# Mutating a minibinder against orotidine 5'-phosphate decarboxylase

A lone cysteine sits on a strand of the target, orotidine 5'-phosphate decarboxylase from Gammaproteobacteria. A 66-residue minibinder pairs its first strand with that strand and reaches across the neighboring helices and loops.

Target sequence: MKTKKVHSILHNVIDPSSCRLKIGKEMFTRFGPQFVTQLQQQGFDIFLDLKFHDIPNTVARAVAAAADLGVWMVNVHASGGSRMMRAAKESLSSFGKEAPLLTAVTVLTSMDQSDLH

Starting binder: QTIDFSDHHMYLVELDDGDKIFLLADKDDNYYAFVLRGKRLRMYRISEEEFKRILDEGRVLFEYRQ

Predicted structure:
């Protein structure tokens, strides 16, 4: 379809305040933080669903980087343990009310607790 | 109100002027287009027919299926 014809059929614009966008590992790897910034500049809230899981300092730096992007929400794996999750939370302390929501994703719904140790 | 790209059947399509469109179809037959023109991004709700027309006539750069 030529560009002019495509734009003639695109008329039902979505209000960015009416929805949130969830971006995972594949989309972030393909299109990077610039795609996130462009969506946010249009008014969308972004859930950056990368499920960080690494040693505490690495996760803290990654969570802070997500906060610098201005995302609405970011997550980590709970299986990384309390020290990792605390480091992630502490990395957000300097952002105040602009800090993203921080959530932990569990794997325990599909795994026995004994399988983790 | 959360649109999850990992839960959509998604295409990245390039038009003949280089503009890019993300086409998404979810499991409930909702269709969306995110149109990137330079620095401007707009999200549209589109019909299945419009989705198929853009997909058929554009150059598919990428396809993702859940």
């Amino acid at each position: 379809m030529k560009t002019k014809k495509v734009h003639s059929i695109l008329h039902n614009v979505i209000d960015p305040s009416s929805c949130r966008l969830k971006i995972g590992k594949e989309m972030f790897t393909r299109f990077g933080p610039q795609f996130v910034t462009q969506l946010q500049q249009q008014g969308f809230d972004i859930f950056l669903d990368l499920k960080f899981h690494d040693i505490p300092n690495t996760v803290a730096r990654a969570v802070a980087a997500a906060a610098d992007l201005g995302v609405w929400m970011v997550n980590v794996h709970a299986s990384g343990g309390s020290r990792m999750m605390r480091a992630a939370k502490e990395s957000l302390s300097s952002f105040g009310k602009e800090a993203p929501l921080l959530t932990a994703v569990t794997v325990l719904t599909s795994m026995d607790q004994s399988d983790l140790h | 109100q959360t649109i999850d790209f990992s839960d959509h059947h998604m295409y990245l399509v390039e038009l003949d002027d280089g503009d890019k469109i993300f086409l998404l179809a979810d499991k409930d037959d909702n269709y969306y287009a995110f149109v990137l023109r330079g620095k401007r991004l707009r999200m549209y709700r589109i019909s299945e027919e419009e989705f198929k027309r853009i997909l058929d006539e554009g150059r598919v750069l990428f396809e993702y299926r859940q």

All structures and binding outcomes here are computed, and none is measured. Each variant is made from the best design so far, called the incumbent.

## 1. Gln1Met, Lys39Asn and Phe62Trp

Binder Gln1, on strand 1, rests against target Cys19 and pairs its backbone with target Arg20. The binder's loop residue Lys39 grazes target Gln42, and its Phe62, on strand 6, lies against target Arg30. Looking at the three mutations together, the predicted binding verdict is favorable, and the variant becomes the incumbent.

Binder Met1 adds packing with target Ile14 and a backbone hydrogen bond with target Ser18. Binder Asn39 hydrogen-bonds through its backbone to target Gln42, and binder Trp62 also reaches target Phe31. Extra nonpolar burial may explain the gain, but no single mutation can be credited.

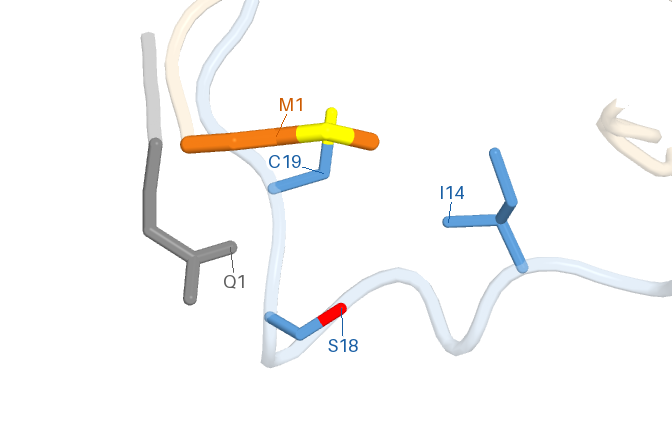
Gln1Met, with the old side chain in gray, the new one in orange, and target Ile14, Ser18 and Cys19 in blue. Here and below, any dashes link polar atoms that lie close in one sampled model; a bond that most other predictions lack is treated as absent in the text.

## 2. Phe34Tyr

Binder Phe34, on strand 4, nestles against target Leu21 and Leu39. The flag on Phe34Tyr is a large predicted affinity loss, and the incumbent stays.

The model cannot place this variant reliably. The added hydroxyl may be costly to bury among leucines, whose side chains offer no hydrogen-bond partner.

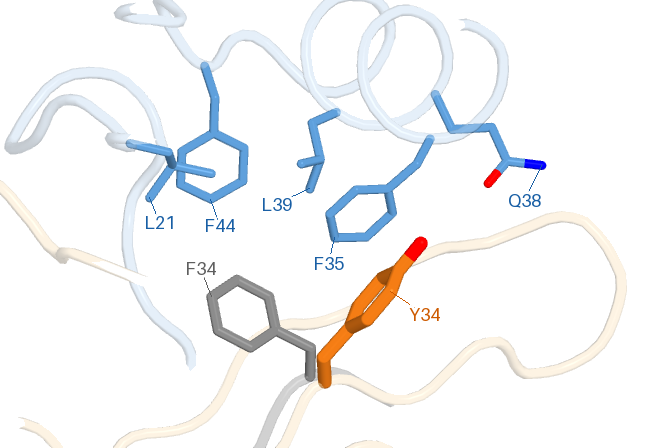
Phe34Tyr with target Leu21, Phe35, Gln38, Leu39 and Phe44.

## 3. Glu14Pro, Leu15Asn and Arg37Gln

On binder strand 2, Glu14 has no lasting target contact and Leu15 touches target Val6. Binder Arg37, on strand 4, meets target His7. With these mutations in place, predicted binding falls steeply, and none is kept.

No trustworthy bound structure emerges. Proline may disrupt the strand and asparagine may spoil a hydrophobic contact, but the three effects cannot be separated.

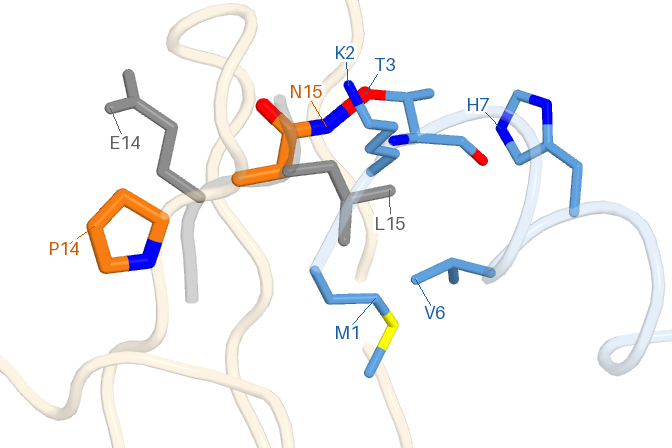
Leu15Asn and Glu14Pro with target Met1, Lys2, Thr3, Val6 and His7.

## 4. Met43Leu

Binder Met43, on strand 5, pairs its backbone with target Ile14 and fits against target Ile14, Cys19 and Phe44. Introducing Met43Leu leaves computed affinity about unchanged, so methionine stays.

Leucine keeps all of this except the target Cys19 contact, while binder Phe34 picks up target Phe44. A similarly sized nonpolar side chain appears sufficient.

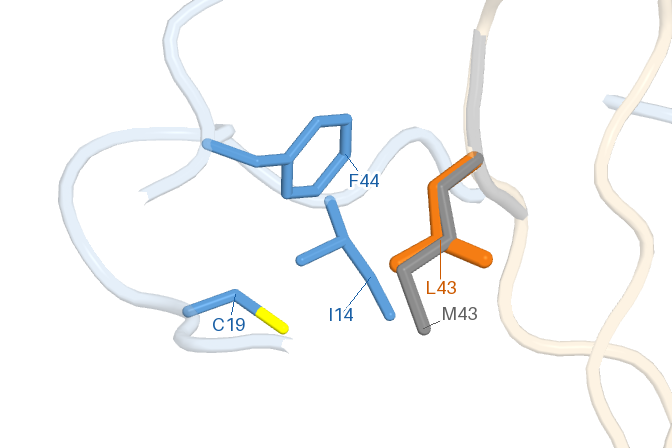
Met43Leu with target Ile14, Cys19 and Phe44.

## 5. Leu12Glu

Binder Leu12, on strand 2, only brushes target Phe31. Given Leu12Glu, modelled binding rises sharply, and this variant takes over as incumbent.

The glutamate forms a salt bridge with target Arg30 and settles against target Phe31. Elsewhere, binder Arg53 gains contact with target Lys5, and binder Phe22 leaves target Met27. The likely benefit is that an underused position now complements a nearby positive charge, while its methylene groups can still lie against the ring.

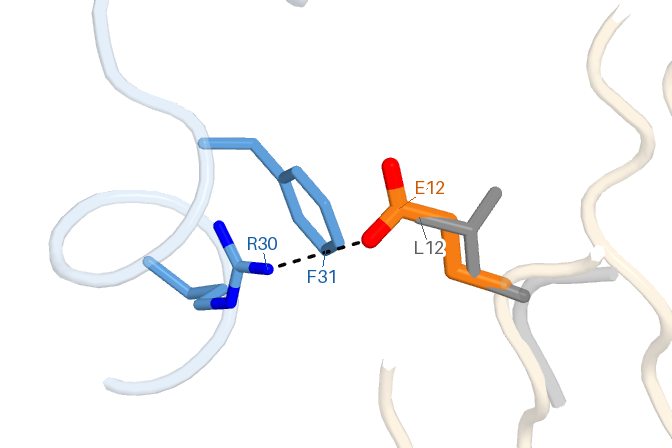
Leu12Glu with target Arg30 and Phe31.

## 6. Met1Tyr

Binder Met1 touches target Ile14 and Cys19, with backbone hydrogen bonds to target Ser18 and Arg20. Met1Tyr leaves the predicted hold much looser than the incumbent's and is dropped.

Tyrosine preserves the backbone bonds but lies against target Ser18 and Cys19, giving up target Ile14. Binder Arg53 also loses target Lys5. The rigid ring probably cannot follow flexible methionine into the nonpolar patch.

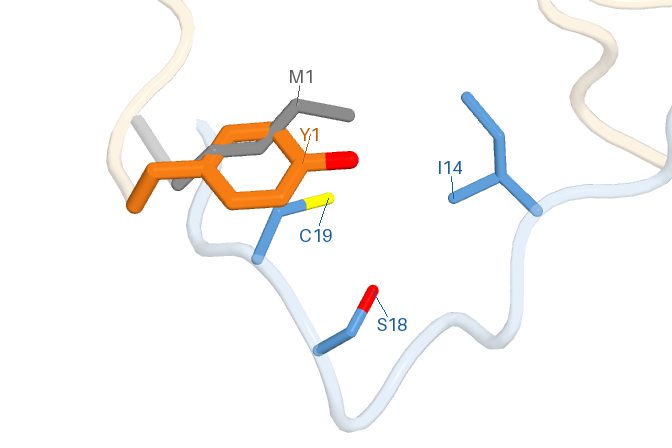
Met1Tyr with target Ile14, Ser18 and Cys19.

## 7. Met1Arg, Tyr11Phe and Met43Leu

Binder Met1 and Met43 both cover target Ile14 and Cys19, while binder Tyr11, on strand 2, makes no consistent target contact. For this combination, the computed binding verdict is strongly unfavorable, and the incumbent stands.

Binder Arg1 retains only the backbone pairing with target Arg20. Binder Leu43 loses target Cys19, and binder Phe11 remains unengaged. Since Met43Leu alone is about neutral in an earlier incumbent, suspicion falls on the charged arginine, although this variant does not isolate it.

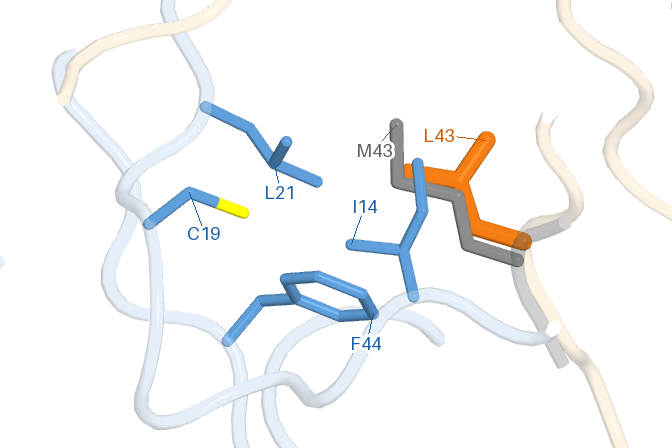
Met43Leu with target Ile14, Cys19, Leu21 and Phe44.

## 8. Glu50Asp

Glu50, on the binder's helix, leans on target Ile9. Glu50Asp is flagged as a possible no-op for predicted affinity and is not carried forward.

The shorter acid still reaches target Ile9, which may explain the tolerance. Other contacts shift with little net effect, including binder Ile21 replacing binder Ile54 against target Val6.

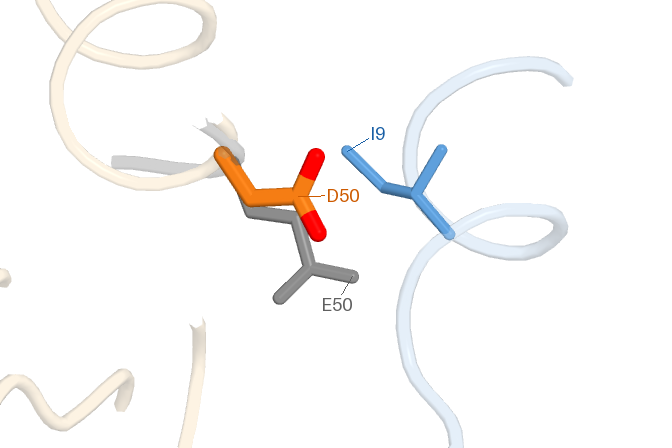
Glu50Asp with target Ile9.

## 9. Leu41Ile

Binder Leu41, on strand 5, contacts Leu39 and Gln42 on a target helix. With Leu41Ile in place, predicted binding rises, giving a new incumbent.

Isoleucine keeps those partners, adds target Gln38, and hydrogen-bonds through its backbone to target Gln42. Beta-branched residues suit strands, so it may seat this strand better against the helix. Contacts also rearrange near the target's N-terminus, so the gain need not be wholly local.

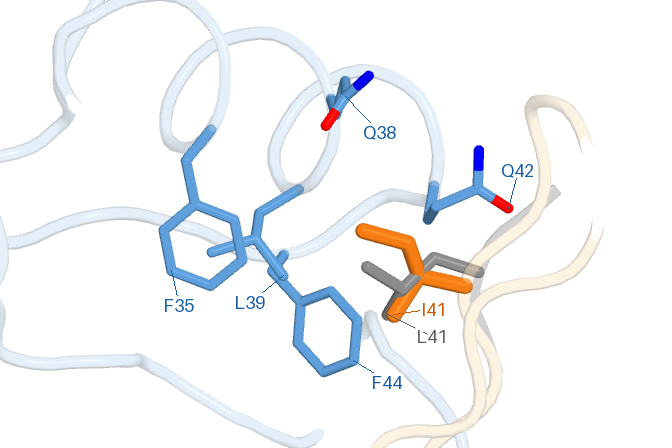
Leu41Ile with target Phe35, Gln38, Leu39, Gln42 and Phe44.

## 10. Phe22Ile

Binder Phe22, on strand 3, sits against target Phe31 and Phe35. Introducing Phe22Ile leaves expected affinity essentially where it was, and phenylalanine is retained.

Isoleucine touches the same rings, suggesting that nonpolar bulk matters more here than aromaticity. Some contacts lapse elsewhere, including binder Phe34 with target Phe44, at no evident cost.

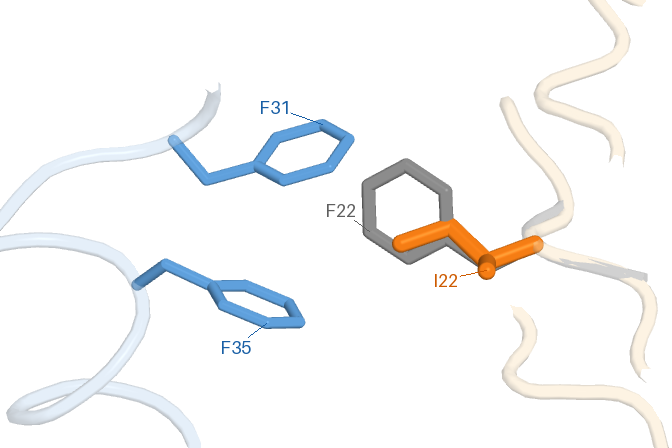
Phe22Ile with target Phe31 and Phe35.

## 11. Ile3Gln, Asp17His and Ile21Phe

Binder Ile3, on strand 1, pairs its backbone with target Arg20 and Lys22 and touches target Leu21. The binder's loop residue Asp17 hydrogen-bonds to target Thr3, and its Ile21, on strand 3, skims target Val6. Given these mutations, modelled binding drops sharply, and all three are discarded.

The bound arrangement is too uncertain to read. A polar glutamine beside target Leu21 is one plausible cause, but losing the aspartate or crowding in a phenylalanine could also contribute.

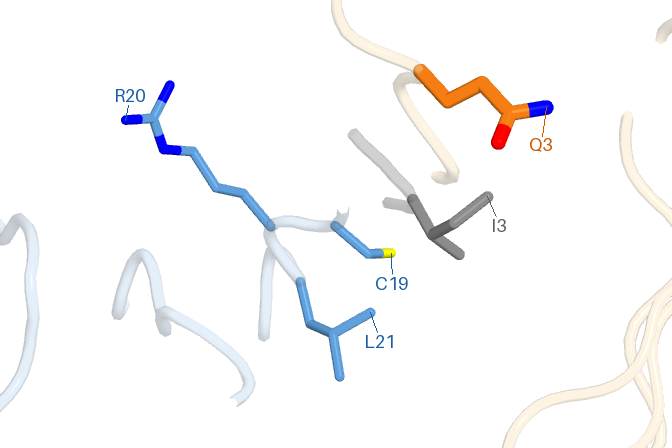
Ile3Gln, with the variant laid onto the earlier design's pose, beside target Cys19, Arg20 and Leu21.

## 12. Glu12Gln

Binder Glu12 makes the salt bridge to target Arg30 and touches target Phe31. Glu12Gln leaves the computed hold looser than the incumbent's, so glutamate stays.

Glutamine keeps the ring contact but loses the salt bridge. Because the two side chains are nearly the same shape, the comparison points to the negative charge, although some contacts also shift elsewhere.

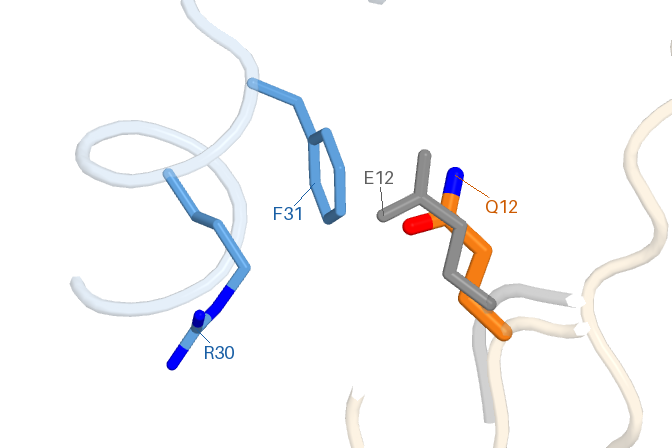
Glu12Gln with target Arg30 and Phe31.

## 13. Tyr64Ser

Binder Tyr64, in a loop near the C-terminus, lies against target Glu26. Looking at Tyr64Ser, the predicted binding verdict is favorable, and the mutation joins the incumbent.

Serine hardly reaches target Glu26. Elsewhere, binder Phe5 trades target Ile23 for target Phe35, and binder Asp16 gains a hydrogen bond to the backbone of target Met1. The contacts do not clearly explain the gain, though removing a bulky ring may let the binder settle differently.

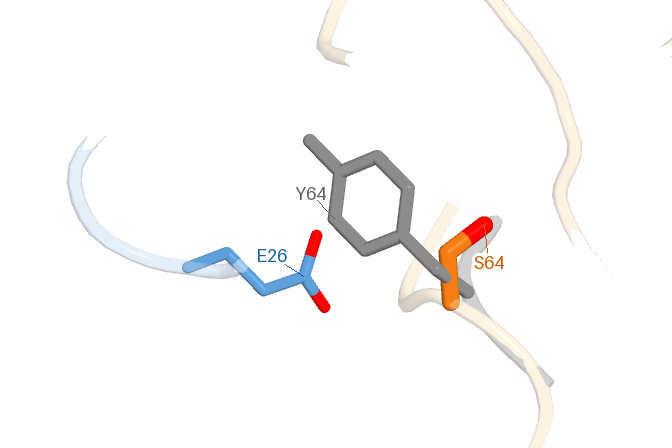
Tyr64Ser with target Glu26.

## 14. Glu50Gln

In this incumbent, binder Glu50 rests on target Leu10. The flag on Glu50Gln is little or no change in predicted affinity, and the incumbent remains.

Glutamine hydrogen-bonds to the backbone of target Ile9, while binder Asp16 and Asp17 reshuffle their contacts at the target's N-terminus. The charge at binder position 50 seems dispensable.

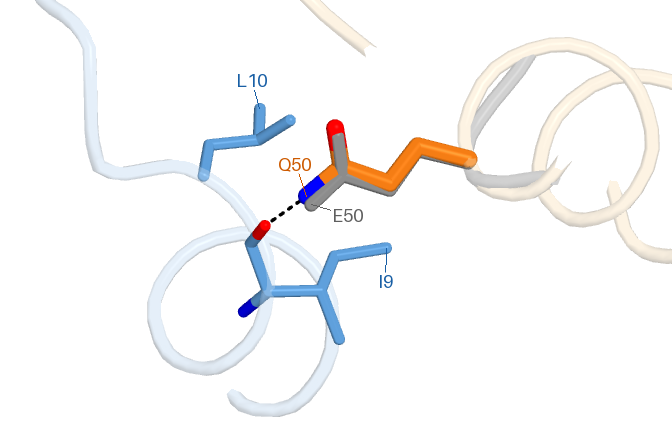
Glu50Gln with target Ile9 and Leu10.

## 15. Phe22Ile

Binder Phe22 still meets target Phe31 and Phe35, now in a design carrying Tyr64Ser. With Phe22Ile in place, modelled binding stays about level, and the mutation is not adopted.

Isoleucine again preserves both ring contacts. Binder Ile41 gains target Phe35 and binder Phe5 regains target Ile23, while binder Asp16 lets go of target Met1. The repeat supports the inference that either hydrophobic side chain serves.

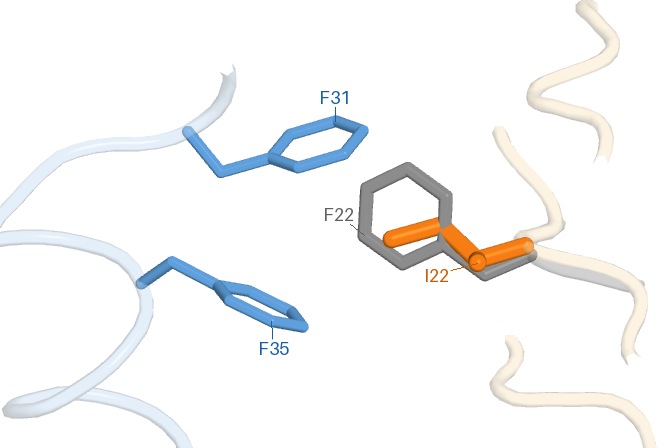
Phe22Ile beside target Phe31 and Phe35.

## 16. Glu50Ile

This mutation puts a nonpolar residue where binder Glu50 touches target Leu10. Introducing Glu50Ile leaves computed affinity roughly unchanged, so glutamate is kept.

Isoleucine lies against target Ile9 instead. With acidic, amide and hydrophobic side chains faring alike, this position probably contributes little specificity.

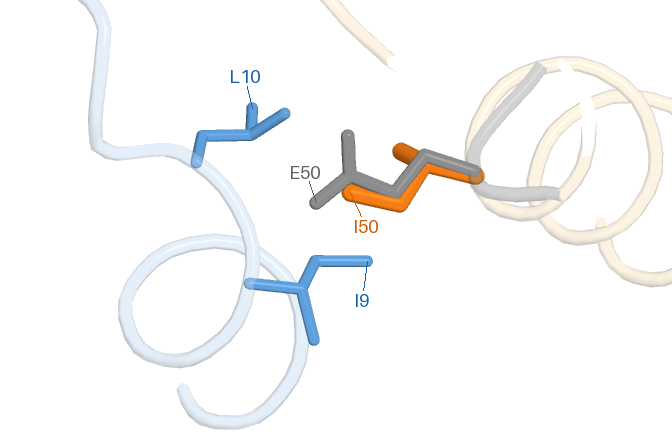
Glu50Ile with target Ile9 and Leu10.

## The resulting design

The best design overall is variant 13, which carries Gln1Met, Leu12Glu, Lys39Asn, Leu41Ile, Phe62Trp and Tyr64Ser. It is predicted to bind far better than the starting binder, and its interface is modelled with confidence.

Final binder: MTIDFSDHHMYEVELDDGDKIFLLADKDDNYYAFVLRGNRIRMYRISEEEFKRILDEGRVLWESRQ

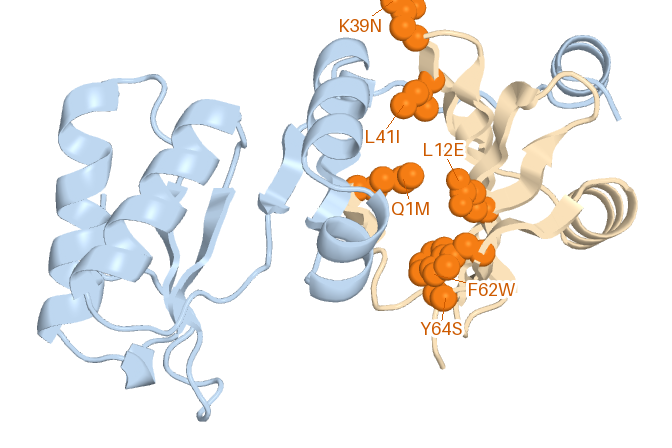
The whole final complex, with the target in pale blue, the binder in pale orange, and side chains that differ from the start as orange spheres.

## What this target wants from a binder

The predictions favor backbone pairing supported by nonpolar side chains. Binder positions 1, 3 and 5 pair with target Ser18, Arg20 and Lys22, while binder positions 43 and 45 pair with target Ile14 and Asn12. Flexible methionine is preferred at binder position 1, covering target Ile14 and Cys19. Binder Ile3 and Phe34 supply hydrophobic contact with target Leu21, and isoleucine outperforms leucine at binder position 41.

The clearest charge preference is for glutamate at binder position 12, opposite target Arg30. Small serine is favored over tyrosine at binder position 64. Binder Trp62 and Asn39 belong to a favorable combination, but their individual value is untested. There is latitude at binder position 22 (phenylalanine or isoleucine), position 43 (methionine or leucine) and especially position 50.

The predictions argue against tyrosine at binder positions 1 and 34, and against neutralizing binder Glu12. With less certainty, because they appear only in combinations, they also discourage arginine at binder position 1, polar replacements for binder Ile3 and Leu15, and proline within the binder's second strand.